Shaping a minibinder for a phasin domain protein

The target was a phasin domain-containing protein, from a family known for coating bacterial storage granules. Its site was a largely helical, greasy surface with some polar and charged side chains, and the binder, an 80-residue miniprotein, met it with its first and third helices. Every structure and binding outcome here came from computation, and none was measured.

The target sequence: MTQTKLEVPAELRDLAEKTIAQAERAFEMFFDAAGKSISTVPGPAADMSKQALTLTEQNIKTAFEHARKLVHATELEEAMRIQSEFLRSQFTNAGEHMKTITSVIMSAATKATENKS

The starting binder: SPFFYLFQSFQKAQKGYLGAIASLEDDERNKREARENIREARRNLSEFELEIDDEEDGGELEEAAKNFRRFFDVMERLLD

Each design was made from the incumbent, the best design so far, and compared with it. Substitutions always refer to the binder.

We began with N67S/L78Y in the third helix. N67 lay against target Q22, while L78 only grazed target P9 and L12. The pair was predicted to be advantageous and became the incumbent. S67 stayed beside Q22 and formed hydrogen bonds with target T19, and Y78 settled onto P9 and L12. Either the short hydroxyl side chain or the broader ring could have supplied the gain.

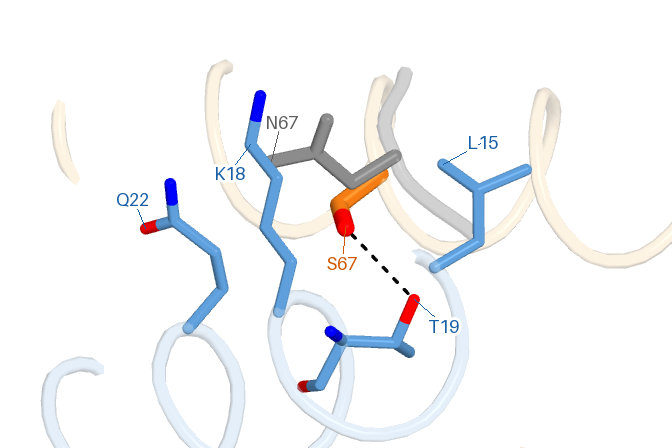
N67S near target L15, K18, T19 and Q22, with the old side chain gray, the new one orange and target residues blue. These views use one predicted model apiece and draw its polar contacts as dashes; the text goes by what most predictions agree on, which may be fewer bonds.

F3Y added a hydroxyl to a first-helix ring that rested on target A26, F27, F30 and M98. This was predicted to be harmless, without any gain, so the incumbent stayed. Tyrosine kept all but M98, which binder F7 picked up. The ring probably did the work in both versions.

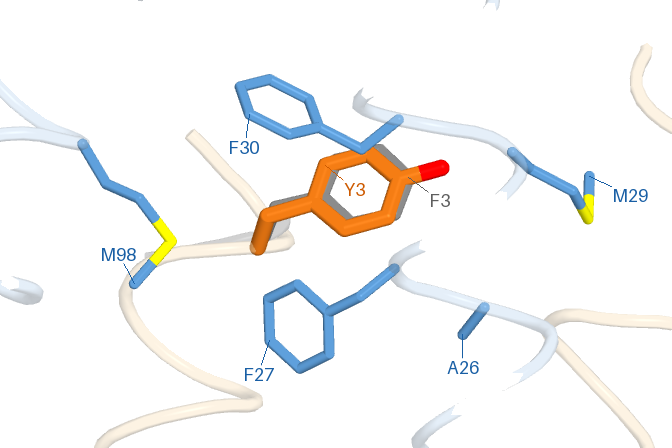
F3Y beside target A26, F27, M29, F30 and M98.

In L6E/Y78N, binder L6 had leaned on target F27, and Y78 had covered target P9 and L12. The prediction was severely damaging. The binder could no longer be placed reliably, leaving no new contacts to interpret. Putting polar groups against both greasy patches was a plausible cause, though neither substitution could be blamed individually.

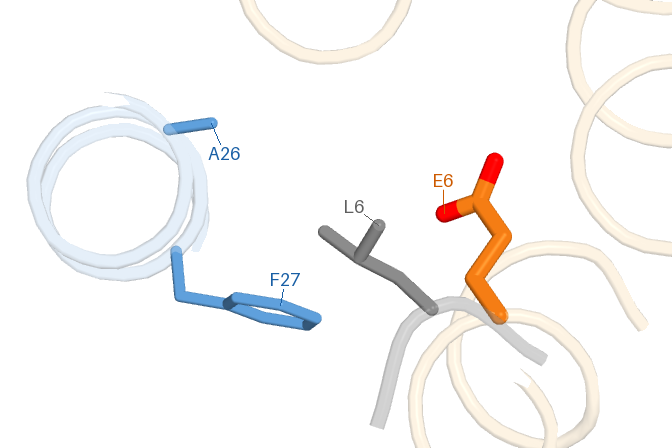
L6E with target A26 and F27.

F71Y altered a third-helix ring lying across target L12, L15 and A16. It was expected neither to help nor to hurt, and was not kept. Tyrosine met the same residues, suggesting that there was room for a hydroxyl but little use for it.

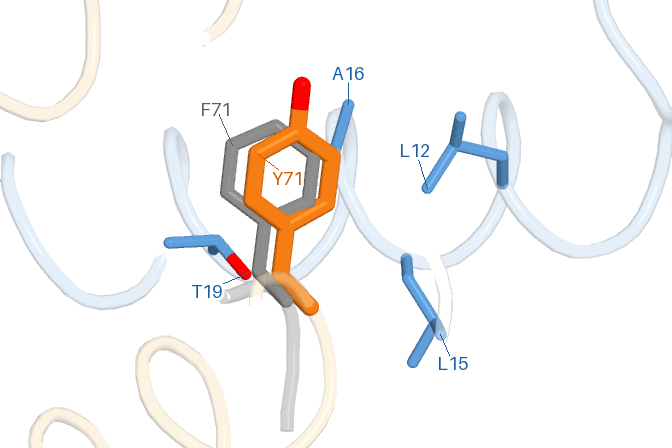
F71Y among target L12, L15, A16 and T19.

S1P/R77V changed both ends of the binder. S1 had hydrogen-bonded to target T102, and R77 had made a salt bridge with target E11. Together the substitutions were predicted to be harmful, and were dropped. Neither new residue held a lasting contact. Proline and valine side chains offer no hydrogen bond or charge, so either lost polar link may have mattered.

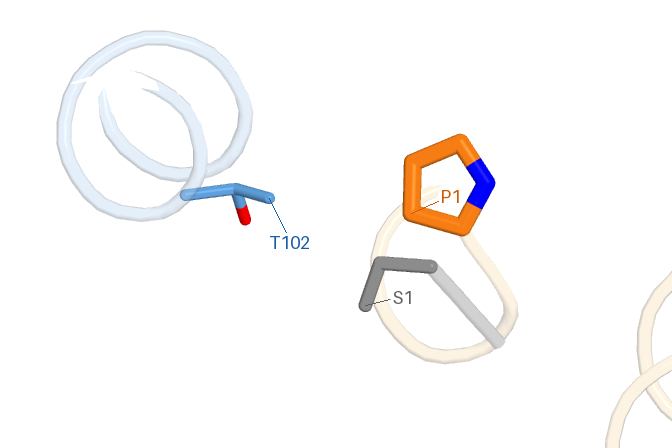
S1P next to target T102.

Next came E63Y/F68M, in the third helix. E63 only brushed target Q22, whereas F68 sat on target T19 and A23. This design was expected to hurt binding and was set aside. Y63 remained marginal, M68 kept T19 but lost A23, and binder F3 and L61 also lost contacts. Perhaps flexible methionine filled the space less well than a flat ring, although Y63 could have contributed.

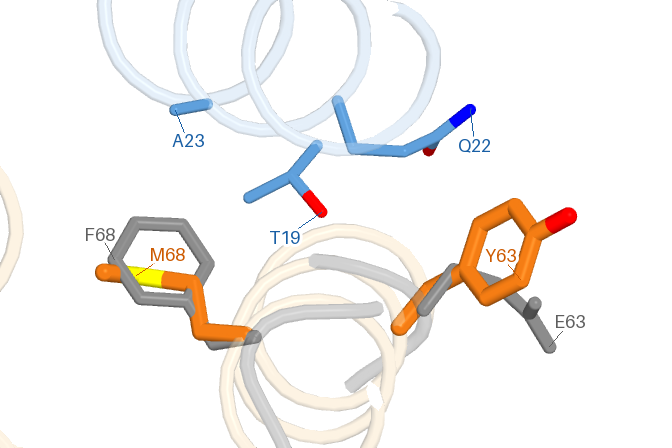
F68M and E63Y with target T19, Q22 and A23.

For E60R/Y78H, the outgoing E60 formed a salt bridge with target R25 and touched target M29, while Y78 lay over target P9 and L12. The combination was predicted to be highly damaging. R60 retained M29 but lost the bridge, and H78 reached only P9. A positive charge facing R25 and a smaller, more polar ring were both plausible liabilities.

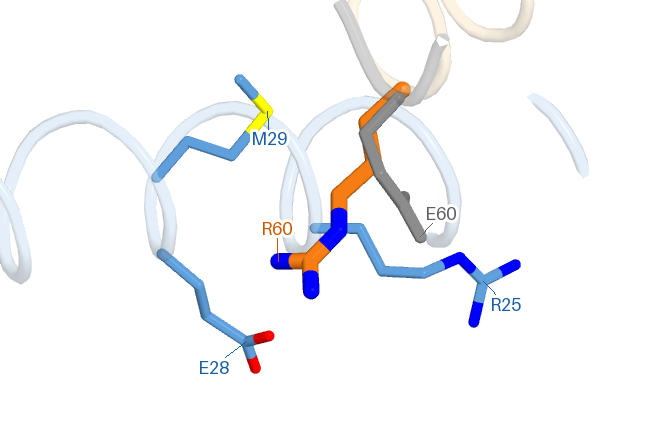
E60R near target R25, E28 and M29.

I21T/E25D shortened side chains late in the first helix. I21 touched the target's L6, and E25 skimmed target T4 and L76. The pair was predicted to be tolerated, leaving the incumbent in place. T21 met target V8 instead, D25 lost regular contact, and binder Y17 gained V8 and a hydrogen bond to the backbone of target V71. This edge seemed able to rearrange at little cost.

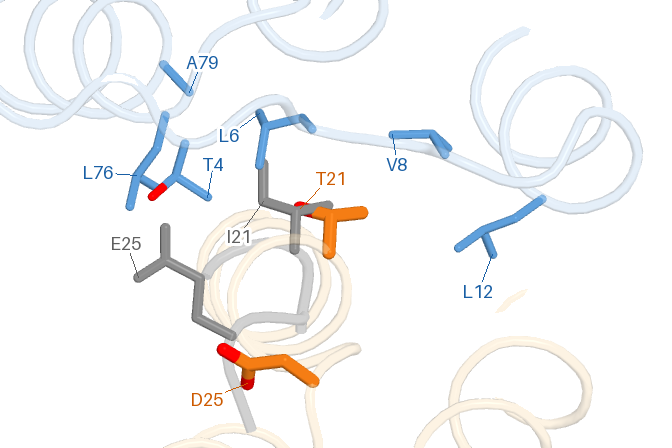
I21T and E25D with target T4, L6, V8, L12, L76 and A79.

With Q14V/G16A we stayed in the first helix. Q14 lightly touched target A63, H66, A67, L70, Q83 and F86, and G16 had no consistent partner. The substitutions were predicted to be harmless but brought no advance. V14 grazed A67, L70 and Q83, and the new alanine remained uninvolved. Presumably neither old residue had contributed much.

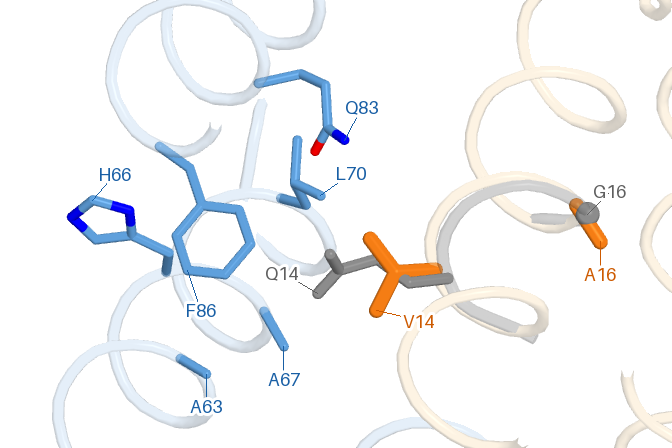
Q14V and G16A with target A63, H66, A67, L70, Q83 and F86.

L6W enlarged the binder leucine that rested against target F27. On its own, it was predicted to be damaging and was discarded. Tryptophan reached target A23 as well as F27, but binder F7 lost target F27 and A63 while gaining M98, and binder F3 shifted from target A26 toward F31 and I60. The bulky ring apparently displaced its neighbours.

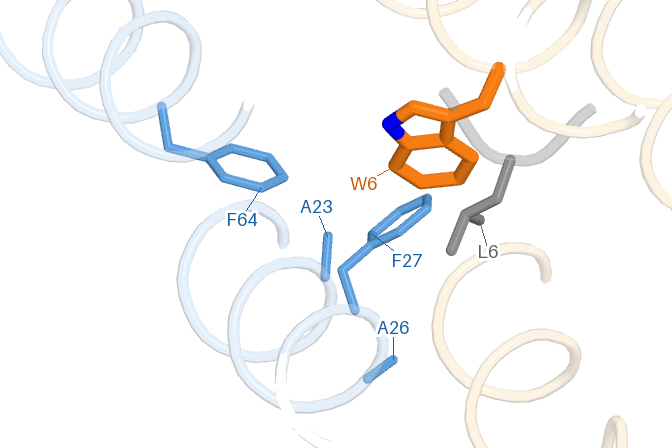
L6W among target A23, A26, F27 and F64.

L18Y replaced a first-helix leucine nestled among target L70, A79, M80 and Q83. It was predicted to be helpful, and joined N67S/L78Y in the new incumbent. Tyrosine kept the same partners. Nearby, binder F10, Q11 and Q14 gained contact with target A23, F86 and A67, respectively, though binder I21 and S67 each gave up an interaction. The ring may have filled its space better and seated the helix more snugly.

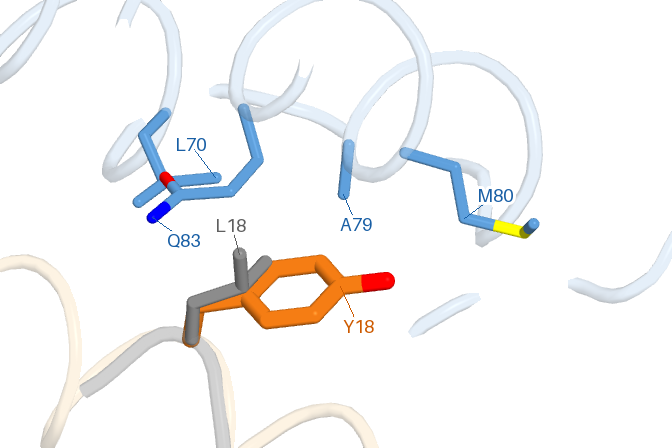
L18Y surrounded by target L70, A79, M80 and Q83.

F3Y/Q14T followed. F3 lay on target A26, F27 and F30, and Q14 now rested on target A67, L70 and F86 and hydrogen-bonded to target Q83. The design was predicted to be tolerated, and the incumbent stood. Y3 retained F27 and F30, while T14 made only glancing contacts and lost the hydrogen bond, which suggested that this bond was dispensable.

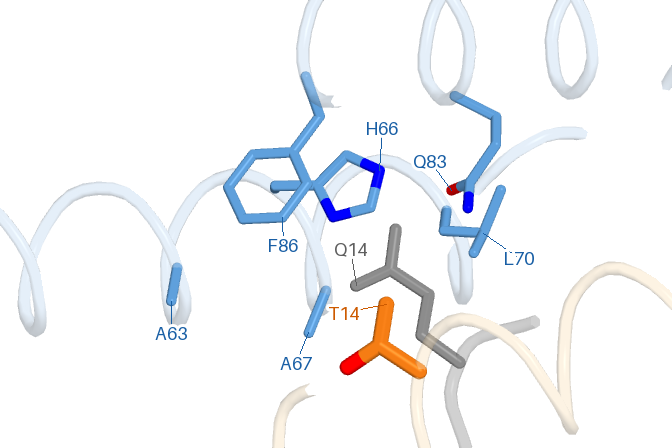
Q14T with target A63, H66, A67, L70, Q83 and F86.

F3V/Y17V exchanged first-helix rings for valines. F3 had covered target A26, F27 and F30, and Y17 had spanned target L12, A16, L70 and V71. This was expected to hurt badly, and no trustworthy arrangement of the complex emerged. Valine is hydrophobic but short, and less suited to helices, so it probably could not replace one or both rings.

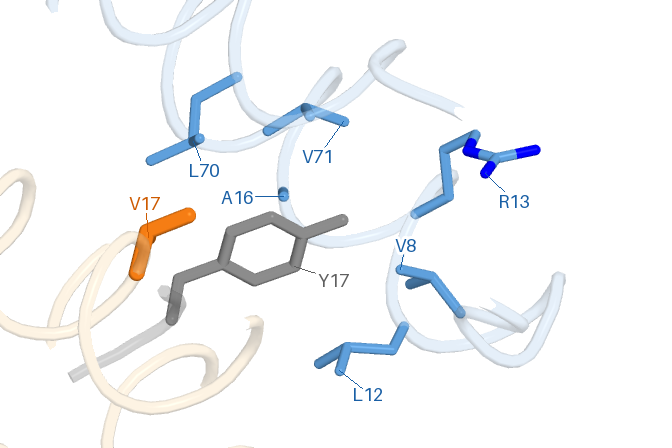
Y17V near target V8, L12, R13, A16, L70 and V71.

F68W expanded the binder ring sitting on target T19 and A23. The substitution was predicted to be harmful and was not retained. Tryptophan kept both partners, but binder S67 lost its hydrogen bonds to T19 and binder E60 left target M29. The larger ring may have nudged the third helix out of position, as though the space were sized for phenylalanine.

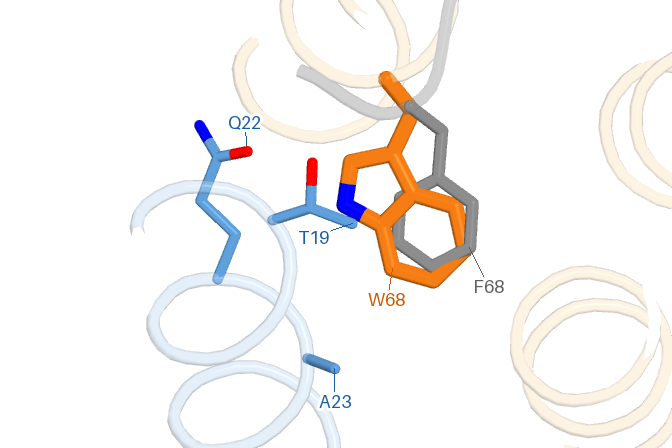
F68W against target T19, Q22 and A23.

A64L lengthened a third-helix side chain that touched target Q22. It was expected to make no real difference, and the incumbent remained. Leucine added target A23, and binder S67 gained a hydrogen bond to Q22, while binder Q14, E25 and E60 lost interactions. The gains and losses may simply have cancelled.

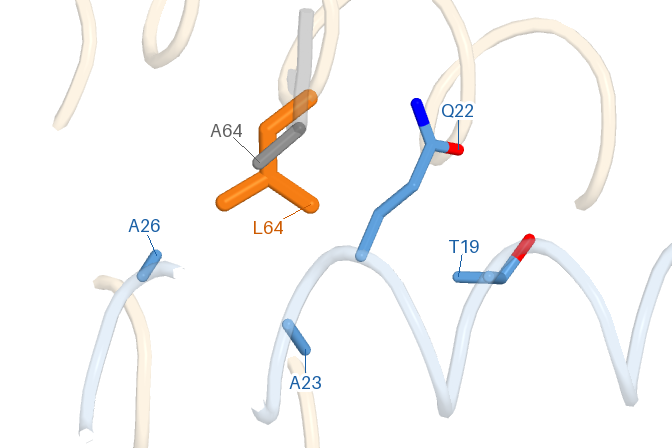
A64L beside target T19, Q22, A23 and A26.

In L61Y/S67G, L61 had lain against target A26 and M29, and S67 had hydrogen-bonded to target T19 and touched Q22. The pair was predicted to be harmless, though not worth keeping. Y61 held the leucine's partners, while G67 lost the hydrogen bonds and only skimmed the target. Unless tyrosine compensated, those bonds were worth less than their appearance suggested.

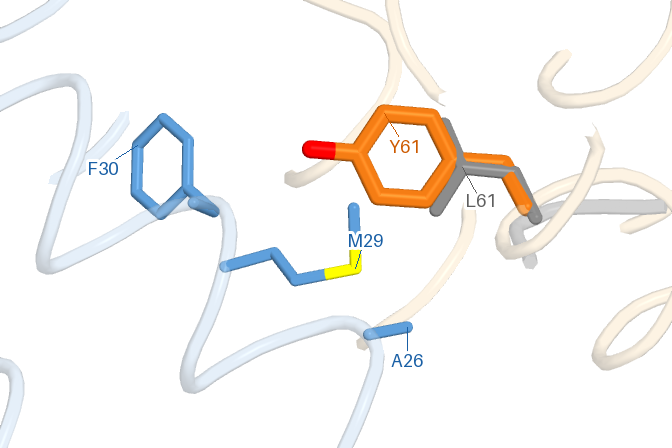
L61Y with target A26, M29 and F30.

F4E put a charge in place of a first-helix ring resting on target G95 and K99. It was predicted to be tolerated and was not adopted. Glutamate kept K99 and lost G95. Farther away, binder Y78 lost a hydrogen bond to target E11, and binder R70 approached the like-charged target K18. An acid beside a lysine may have offset the missing ring, although no salt bridge appeared.

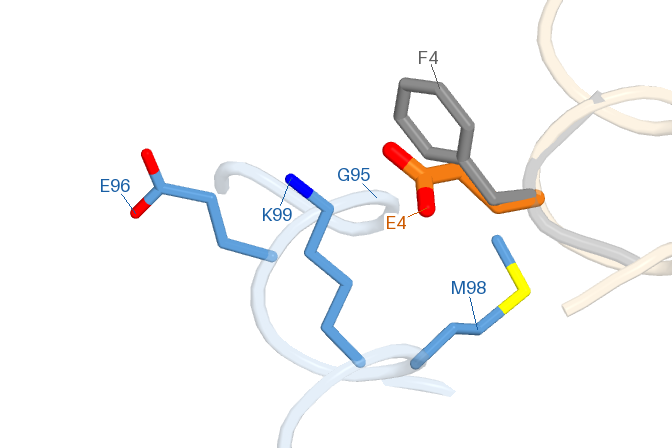
F4E near target G95, E96, M98 and K99.

The best design overall carried L18Y/N67S/L78Y. It was predicted to be greatly advantageous over the start, with a confidently modelled interface.

Its sequence: SPFFYLFQSFQKAQKGYYGAIASLEDDERNKREARENIREARRNLSEFELEIDDEEDGGELEEAAKSFRRFFDVMERYLD

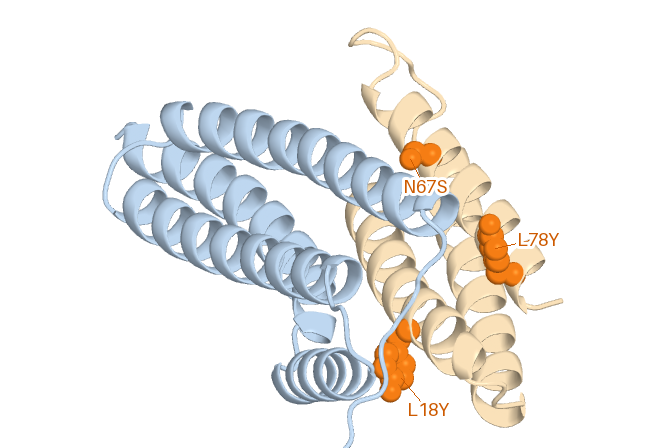
The final complex, with the target pale blue, the binder pale orange and side chains that differ from the start shown as orange spheres.

What the predictions favored for this target was hydrophobic coverage from both helices, with side chains of the right size. On the binder's first helix, that meant an aromatic at 3 over target F27 and F30, leucine rather than tryptophan at 6, and tyrosine at 18 by target L70 and M80, the only gain traced to a single substitution. Binder F7 and F10 also carried the interface but were never varied. On the third helix, the predictions favored phenylalanine at 68 and either phenylalanine or tyrosine at 71. Binder Y17, Y78 and the salt bridges from E60 and R77 to target R25 and E11 looked worth preserving, though they were changed only in pairs.

Binder positions 4, 14, 16, 21, 25, 61, 64 and 67 accepted the alternatives tried. The predictions argued against tryptophan at 6 or 68 and, less certainly, against shrinking the rings at 3, 17 and 78, putting polar groups on the greasy patches, or facing target R25 with a positive charge.